# Side-chain changes in an antibody against a HIT family hydrolase

Target, a HIT family hydrolase: MDCFGCRLANHMEETNVVFEDEYITCILDIDPLNEGHTLILPKIHYKEPEEIDESTMKAINKASVMISRALKAIYNPDGITIMQNGGIFNDLGHYHMHVFPRYKDDGFGWIEPEKPSIKDLKQVKSRITEGLTKLK

Starting Fv, numbered sequentially along each chain: VH: EVKLDETGGGLVQPGRPMKLSCVASGFDFNIYPMNWVRQSPEKGLEWVAQIGPVILLYETYYSDSVKGRFTISRDDSKSSVYLQMNNLRAEDMGIYYCTSFVANNSYWGQGTLVTVSA VL: DVVMTQTPLSLPVSLGDQASISCRSSQSLLDDKGNHLLHWYLQKPGQSPKLLIYKVTDRASGVPDRFSGSGSGTDFTLKISRVEAEDLGVYFCSQLRDHPRTFGGGTKLEIK

The two are predicted to dock like this:
Amino acid sequence: MDCFGCRLANHMEETNVVFEDEYITCILDIDPLNEGHTLILPKIHYKEPEEIDESTMKAINKASVMISRALKAIYNPDGITIMQNGGIFNDLGHYHMHVFPRYKDDGFGWIEPEKPSIKDLKQVKSRITEGLTKLK
Amino acid sequence: EVKLDETGGGLVQPGRPMKLSCVASGFDFNIYPMNWVRQSPEKGLEWVAQIGPVILLYETYYSDSVKGRFTISRDDSKSSVYLQMNNLRAEDMGIYYCTSFVANNSYWGQGTLVTVSA
Amino acid sequence: DVVMTQTPLSLPVSLGDQASISCRSSQSLLDDKGNHLLHWYLQKPGQSPKLLIYKVTDRASGVPDRFSGSGSGTDFTLKISRVEAEDLGVYFCSQLRDHPRTFGGGTKLEIK
Repeated sequence: MDCFGCRLANHMEETNVVFEDEYITCILDIDPLNEGHTLILPKIHYKEPEEIDESTMKAINKASVMISRALKAIYNPDGITIMQNGGIFNDLGHYHMHVFPRYKDDGFGWIEPEKPSIKDLKQVKSRITEGLTKLK
Repeated sequence: EVKLDETGGGLVQPGRPMKLSCVASGFDFNIYPMNWVRQSPEKGLEWVAQIGPVILLYETYYSDSVKGRFTISRDDSKSSVYLQMNNLRAEDMGIYYCTSFVANNSYWGQGTLVTVSA
Repeated sequence: DVVMTQTPLSLPVSLGDQASISCRSSQSLLDDKGNHLLHWYLQKPGQSPKLLIYKVTDRASGVPDRFSGSGSGTDFTLKISRVEAEDLGVYFCSQLRDHPRTFGGGTKLEIK
């Protein structure tokens, strides 16, 4: 098994596990954005969310909701961020969902690129709906 | 090192209740779901119930054959899981195991026999 | 519920033989990417089940490499390359893809 994410999810690396079942392993991030930052990893090597089987995705979603509730109770934050990166932006190469508490002025936020905006949302809508129709 | 030990089985008449207990050791019990699985000659292995750990707010799930009659519970301070079985039927007869999936392995106790006889 | 059907029900062997046990599901266990949640257990006489193989092919800790799992979709196979005395018992498959988890009826591996 040469995927680091697989090793994390399957007890081949030293981790701080907060939940495990047959589908997922939830571990603390060792470089947290804020204390309590948790990673949810499927045990099967999935890269993108559309690959994930229904039972595993249900387990991921439930864990994200319950971890969010736990973090709220423990840390009383201003909010919770749930996020995932795909493609080249997934530095692990294994699907994982981040769940972490947020605070006003905590330094985390969007850094918006300077790009020409797409001018007309109706045009964007049409491009998407026509593109999806062709994929049927 | 991981050990699960079921108790509480025995002979019971149809329609009567019985409570099973399982004591766990050798792992961090508080972060794992716990399950009951039963085994009979007629039906083989059947999953019965699951209870989640505290992070899942102890959420419970039941097989359709036992819903409304059985209640799974846990006590983290005693590293124990329980199965309250009400209105027992002949179909409930068998060896009951508590199980958990810990560190990519499935652990089962030795089982406790439940005999339902008029 | 997903029905798991095992064949054969009894498999007599001589020590050193290869053994092959089949498990068939009533519904595909395959996702769009070929992944499956199917496990194999061995129950030795007088003992509780123990995990041998998880996720079709992955051996549990301490399981010898003479055990191998394969299959896809609805058809799964457990193979034992050289049967040893410690391998005797009843083998079960189990699917965890669809709730509730279900088990096969078992295959008894026994000496001829």

All structures and changes in binding described here are predictions; none has been measured.

## VL arginine 101 to glutamate

VL Arg101, in CDR-L3, forms a salt bridge with target Glu22. Reversing its charge is predicted to be harmless. The glutamate makes no lasting target contact, which suggests that the bridge contributes little. The starting design remains the baseline.

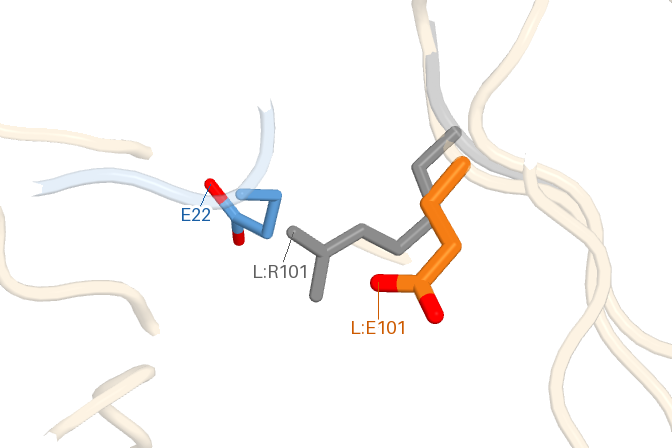
VL arginine 101 to glutamate beside target Glu22, with the old side chain gray, the new one orange and the target blue. In every panel, a dashed line is a polar contact in that particular model; a bond that most other predictions lack is treated as absent in the text.

## VH tyrosine 32 to arginine

VH Tyr32, in CDR-H1, lies against Glu20 on a target strand and hydrogen-bonds to it. Arginine ranks higher and enters the baseline. It forms a salt bridge with Glu20, while neighboring VH Ile31 gains a backbone-to-backbone hydrogen bond to the same residue. A charged partner probably suits this carboxylate better than a neutral hydroxyl.

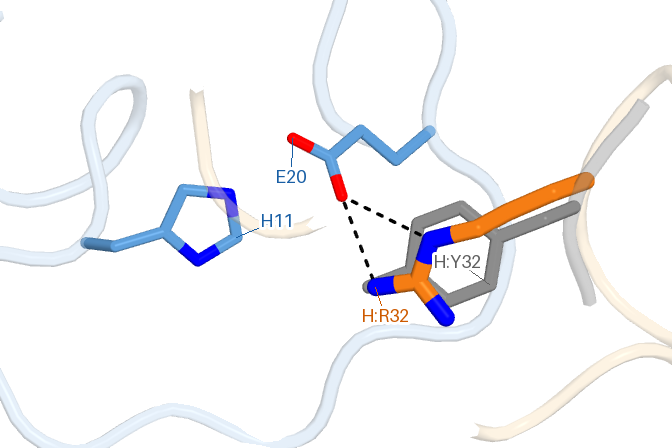
VH tyrosine 32 to arginine, with target His11 and Glu20.

## VH isoleucine 55 to leucine and VH leucine 56 to phenylalanine

In CDR-H2, VH Ile55 touches target Phe19 and Ile67, and VH Leu56 touches Phe19 and Met66. The pair comes out ahead in the prediction, and both changes are kept.

Leu55 rests on target Met66 and Ile67, while Phe56 reaches Phe19, Lys62, Ala63 and Met66. VH Tyr61 loses its hydrogen bond to target Lys62. Fuller coverage of the nonpolar patch between strand and helix may explain the gain, but neither change can be credited alone.

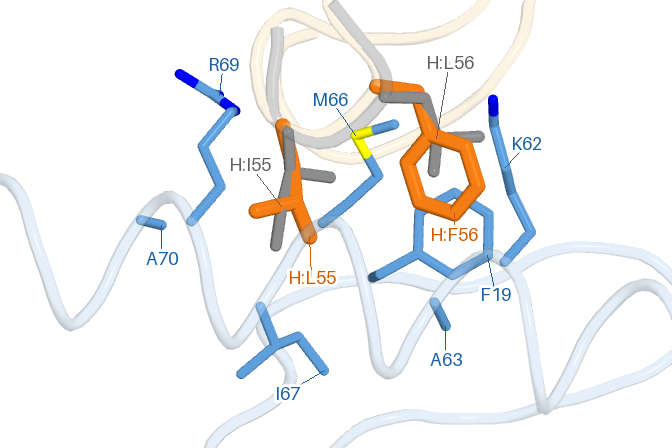
VH isoleucine 55 to leucine and leucine 56 to phenylalanine, with target Phe19, Lys62, Ala63, Met66 and Ile67.

## VH valine 102 to lysine and VL leucine 30 to histidine

VH Val102, in CDR-H3, only grazes target Glu20, and VL Leu30, in CDR-L1, has no stable target contact. This variant ranks far lower and is dropped.

Lys102 hydrogen-bonds to target His11, while His30 remains unengaged. Despite some new contacts nearby, VH Phe101 leaves target Asp21 and Lys43, and VH Ala103 leaves His11. Disturbed CDR-H3 packing is a plausible cause, although the VL change may contribute.

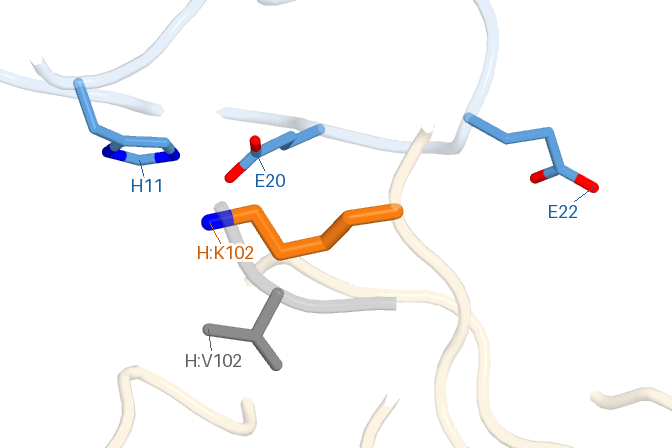
VH valine 102 to lysine, with target His11, Glu20 and Glu22, the old binder overlaid on the new pose.

## VH alanine 103 to glutamate

VH Ala103, in CDR-H3, touches target His11 and hydrogen-bonds to Glu20 through its backbone. Glutamate leaves the ranking about level and is not adopted. Both interactions persist, suggesting that they depend little on the side chain's length or charge.

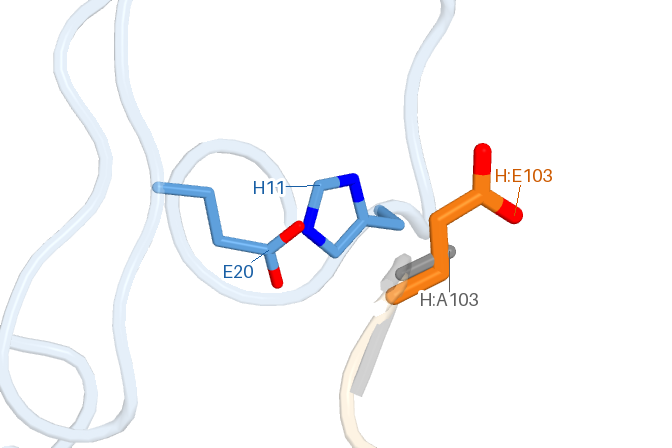
VH alanine 103 to glutamate, with target His11 and Glu20.

## VL arginine 97 to glycine

VL Arg97, in CDR-L3, lies against target Asp53 and makes a backbone hydrogen bond to Ser55. Removing its side chain is expected neither to help nor to hurt, so the baseline stands. Glycine gives up Asp53 but retains the hydrogen bond, implying that the side chain is dispensable.

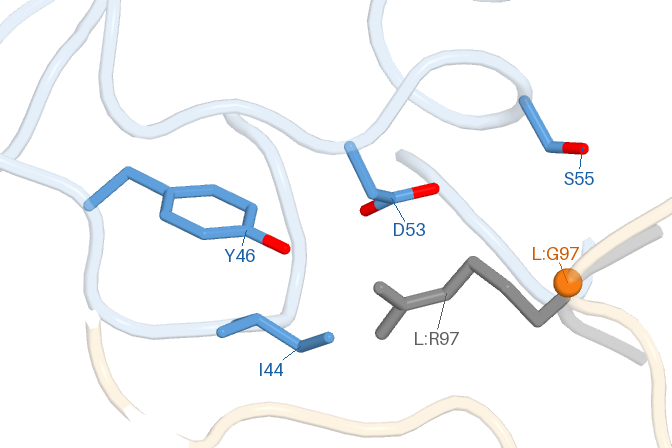
VL arginine 97 to glycine, with target Asp53 and Ser55.

## VH isoleucine 31 to proline and VL leucine 96 to isoleucine

VH Ile31 covers target Val17 and Val18 and bonds to the Glu20 backbone. VL Leu96, in CDR-L3, touches target Glu22 and makes a backbone hydrogen bond to Tyr23. Together the changes are predicted to be harmful, and neither is retained.

Both new residues preserve these interactions. Elsewhere, VL Lys55 trades its hydrogen bond to the target Lys43 backbone for contact with Ile44, and VL Arg97 leaves Asp53. These shifts do not clearly explain the decline.

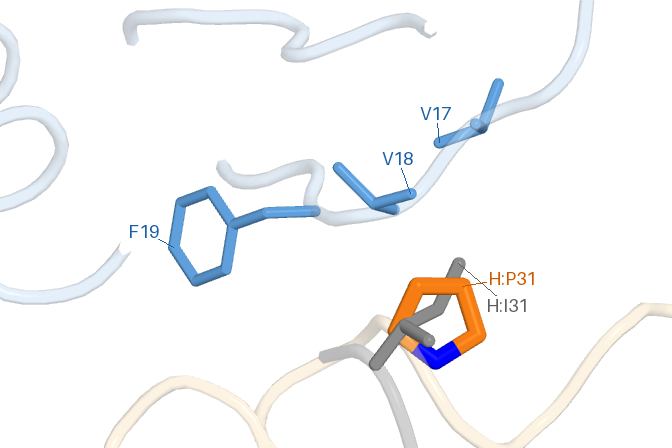
VH isoleucine 31 to proline, with target Val17, Val18 and Phe19.

## VH proline 53 to phenylalanine and VL arginine 101 to threonine

VH Pro53, in CDR-H2, sits against target Phe19, and VL Arg101 pairs with Glu22. The variant falls far behind in the prediction and is discarded. No reliable binding arrangement emerges, so new contacts cannot be described. Because VL position 101 tolerates glutamate, suspicion falls on the bulky ring replacing proline, though that change is not tested alone.

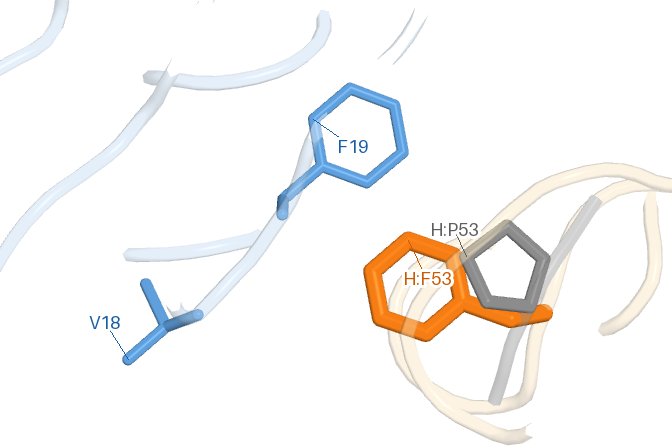
VH proline 53 to phenylalanine, with target Val18 and Phe19.

## VL arginine 97 to histidine

The baseline still has VL Arg97 against target Asp53, its backbone bonded to Ser55. With histidine the ranking is essentially unchanged, and arginine stays. As with glycine, only the Ser55 bond survives, consistent with a main-chain role.

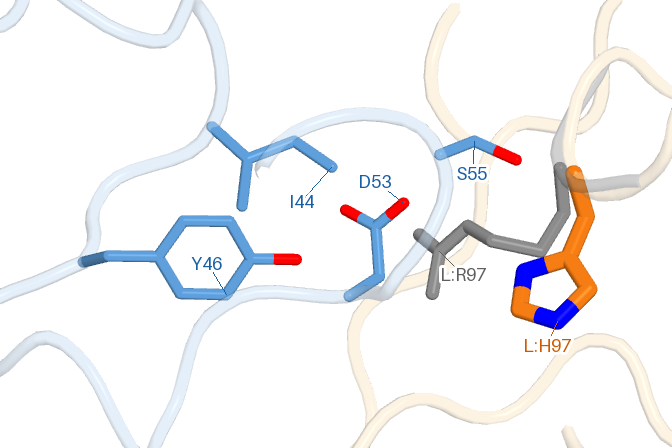
VL arginine 97 to histidine, with target Tyr46, Asp53 and Ser55.

## VH leucine 55 to proline

VH Leu55 rests on Met66 and Ile67 of the target helix. Proline is expected to hurt severely and is rejected. It loses Ile67 and only brushes Met66, and a new contact between VH Ile31 and target Phe19 does not compensate. The short ring probably leaves the nonpolar patch uncovered and may also distort CDR-H2.

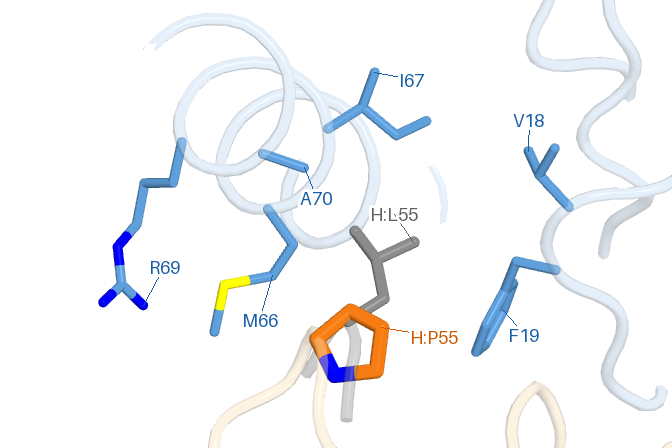
VH leucine 55 to proline, with target Phe19, Met66 and Ile67.

## VL arginine 97 to lysine

Lysine preserves the positive charge of VL Arg97, which touches target Asp53 and bonds to Ser55 through its backbone. The prediction shows no real difference, and the baseline is unaltered. Again the Ser55 bond stays and the Asp53 contact goes, so neither size nor charge appears important here.

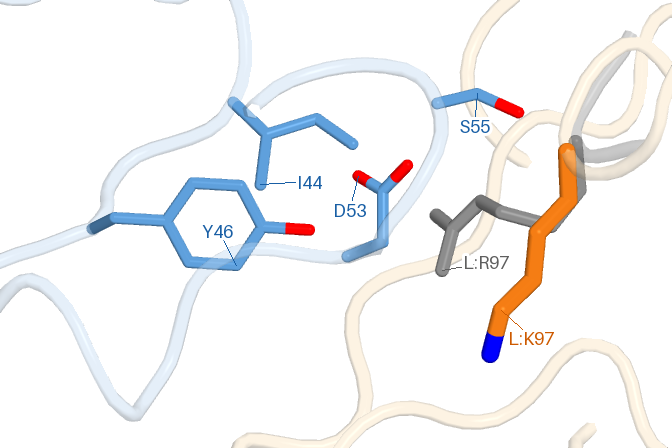
VL arginine 97 to lysine, with target Asp53 and Ser55.

## VL proline 100 to leucine

VL Pro100, in CDR-L3, makes no persistent contact with the target. Leucine is predicted to be helpful and joins the baseline.

It does not engage the target either, but other contacts shift. VH Arg32 now packs against target Glu20, VH Leu55 against Phe19, and VL Asp31 against Asp53. VL Leu37 leaves target Ile44, and VL Arg97 loses both Asp53 and Ser55. The benefit is presumably indirect, perhaps because a less constrained loop lets the Fv settle differently.

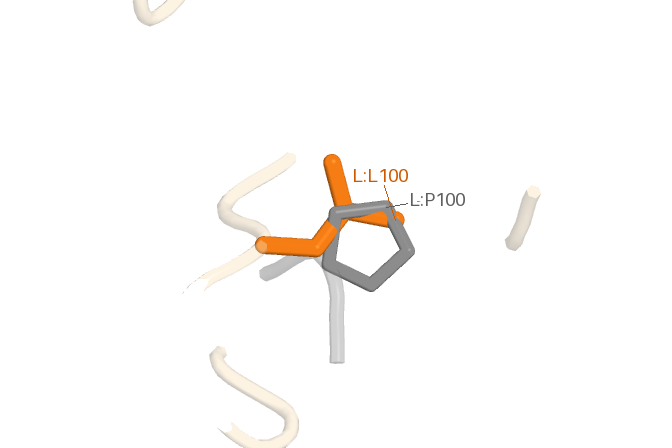
VL proline 100 to leucine, with no target residue near enough to draw.

## VH valine 102 to arginine

VH Val102 makes only glancing contact with target Glu20. Arginine ranks lower, and valine is kept.

Arg102 touches target His11 and forms a salt bridge with Glu20, but also approaches the like-charged Lys43. VH Arg32 loses its packing on Glu20, and VH Phe101 leaves Asp21 and Lys43, as in the lysine variant. A long cationic side chain here seems to displace more useful contacts than it supplies.

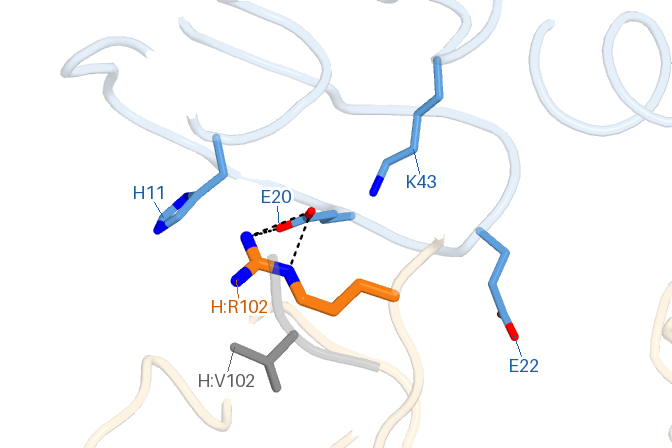
VH valine 102 to arginine, with target His11, Glu20, Glu22 and Lys43, the old binder overlaid on the new pose.

## VH phenylalanine 56 to lysine and VH phenylalanine 101 to histidine

VH Phe56 covers target Phe19, Lys62, Ala63 and Met66, while VH Phe101, in CDR-H3, lies across Asp21, Glu22 and Lys43. The double change comes out far behind in the prediction and is abandoned. The complex can no longer be modelled with confidence. A charge on the nonpolar patch near target Lys62 is probably costly, but the histidine's share cannot be separated.

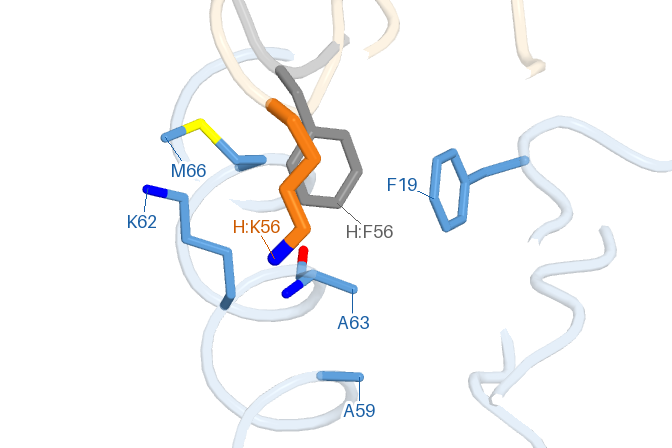
VH phenylalanine 56 to lysine, with target Phe19, Lys62, Ala63 and Met66, the variant overlaid on the earlier pose.

## VH isoleucine 31 to leucine and VL lysine 55 to threonine

VH Ile31 contacts target Val17, Val18 and the Glu20 backbone. VL Lys55, in CDR-L2, now only skims target Asn10, Lys43 and Ile44. The combination is expected to hurt, so the baseline holds.

Leu31 retains only Val18, Thr55 has no lasting contact, and VH Arg32 no longer packs on Glu20. A looser fit along the target strand is a likely cause, though the VL change could also matter.

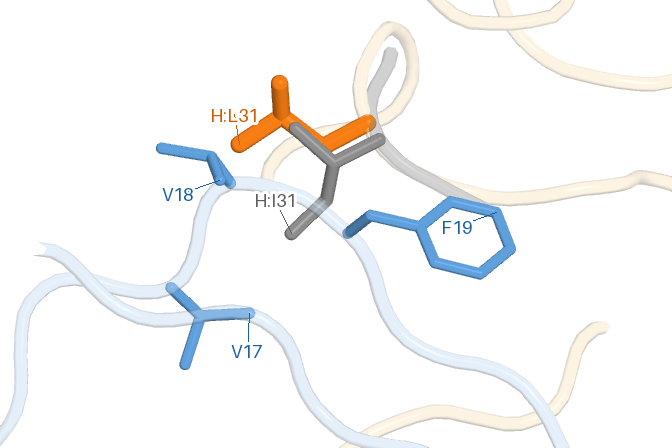
VH isoleucine 31 to leucine, with target Val17, Val18 and Phe19.

## The final design and what the target favors

The best design carries VH Arg32, Leu55 and Phe56 with VL Leu100. It ranks far higher than the start, and its interface is confidently predicted.

Final sequence: VH: EVKLDETGGGLVQPGRPMKLSCVASGFDFNIRPMNWVRQSPEKGLEWVAQIGPVLFLYETYYSDSVKGRFTISRDDSKSSVYLQMNNLRAEDMGIYYCTSFVANNSYWGQGTLVTVSA VL: DVVMTQTPLSLPVSLGDQASISCRSSQSLLDDKGNHLLHWYLQKPGQSPKLLIYKVTDRASGVPDRFSGSGSGTDFTLKISRVEAEDLGVYFCSQLRDHLRTFGGGTKLEIK

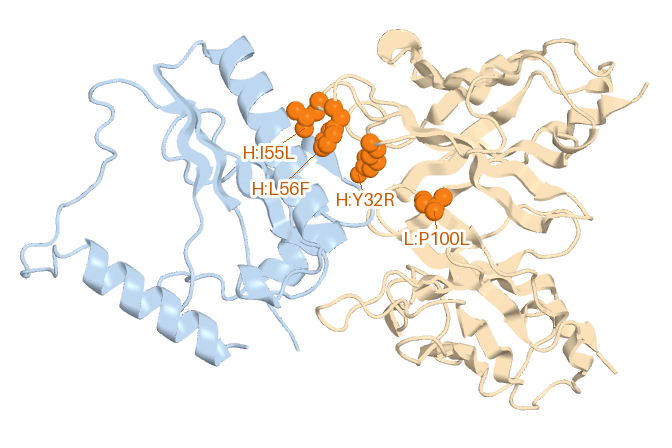
The final complex, with the target pale blue, the binder pale orange and side chains that differ from the start as orange spheres.

The predictions favor nonpolar coverage of target Phe19, Met66 and Ile67, supplied by leucine at VH 55 and phenylalanine at VH 56. They also favor arginine at VH 32 to pair with target Glu20. VH Ile31, Pro53 and Phe101 seem worth preserving for their packing along target Val17 to Glu22, although each is changed only alongside another residue.

Away from direct contact, leucine is preferred to proline at VL 100. VL 97 accepts varied side chains, and VL 101 and VH 103 each tolerate glutamate. The predictions argue against proline at VH 55 and long positive side chains at VH 102, and more tentatively against bulk at VH 53 or charge at VH 56.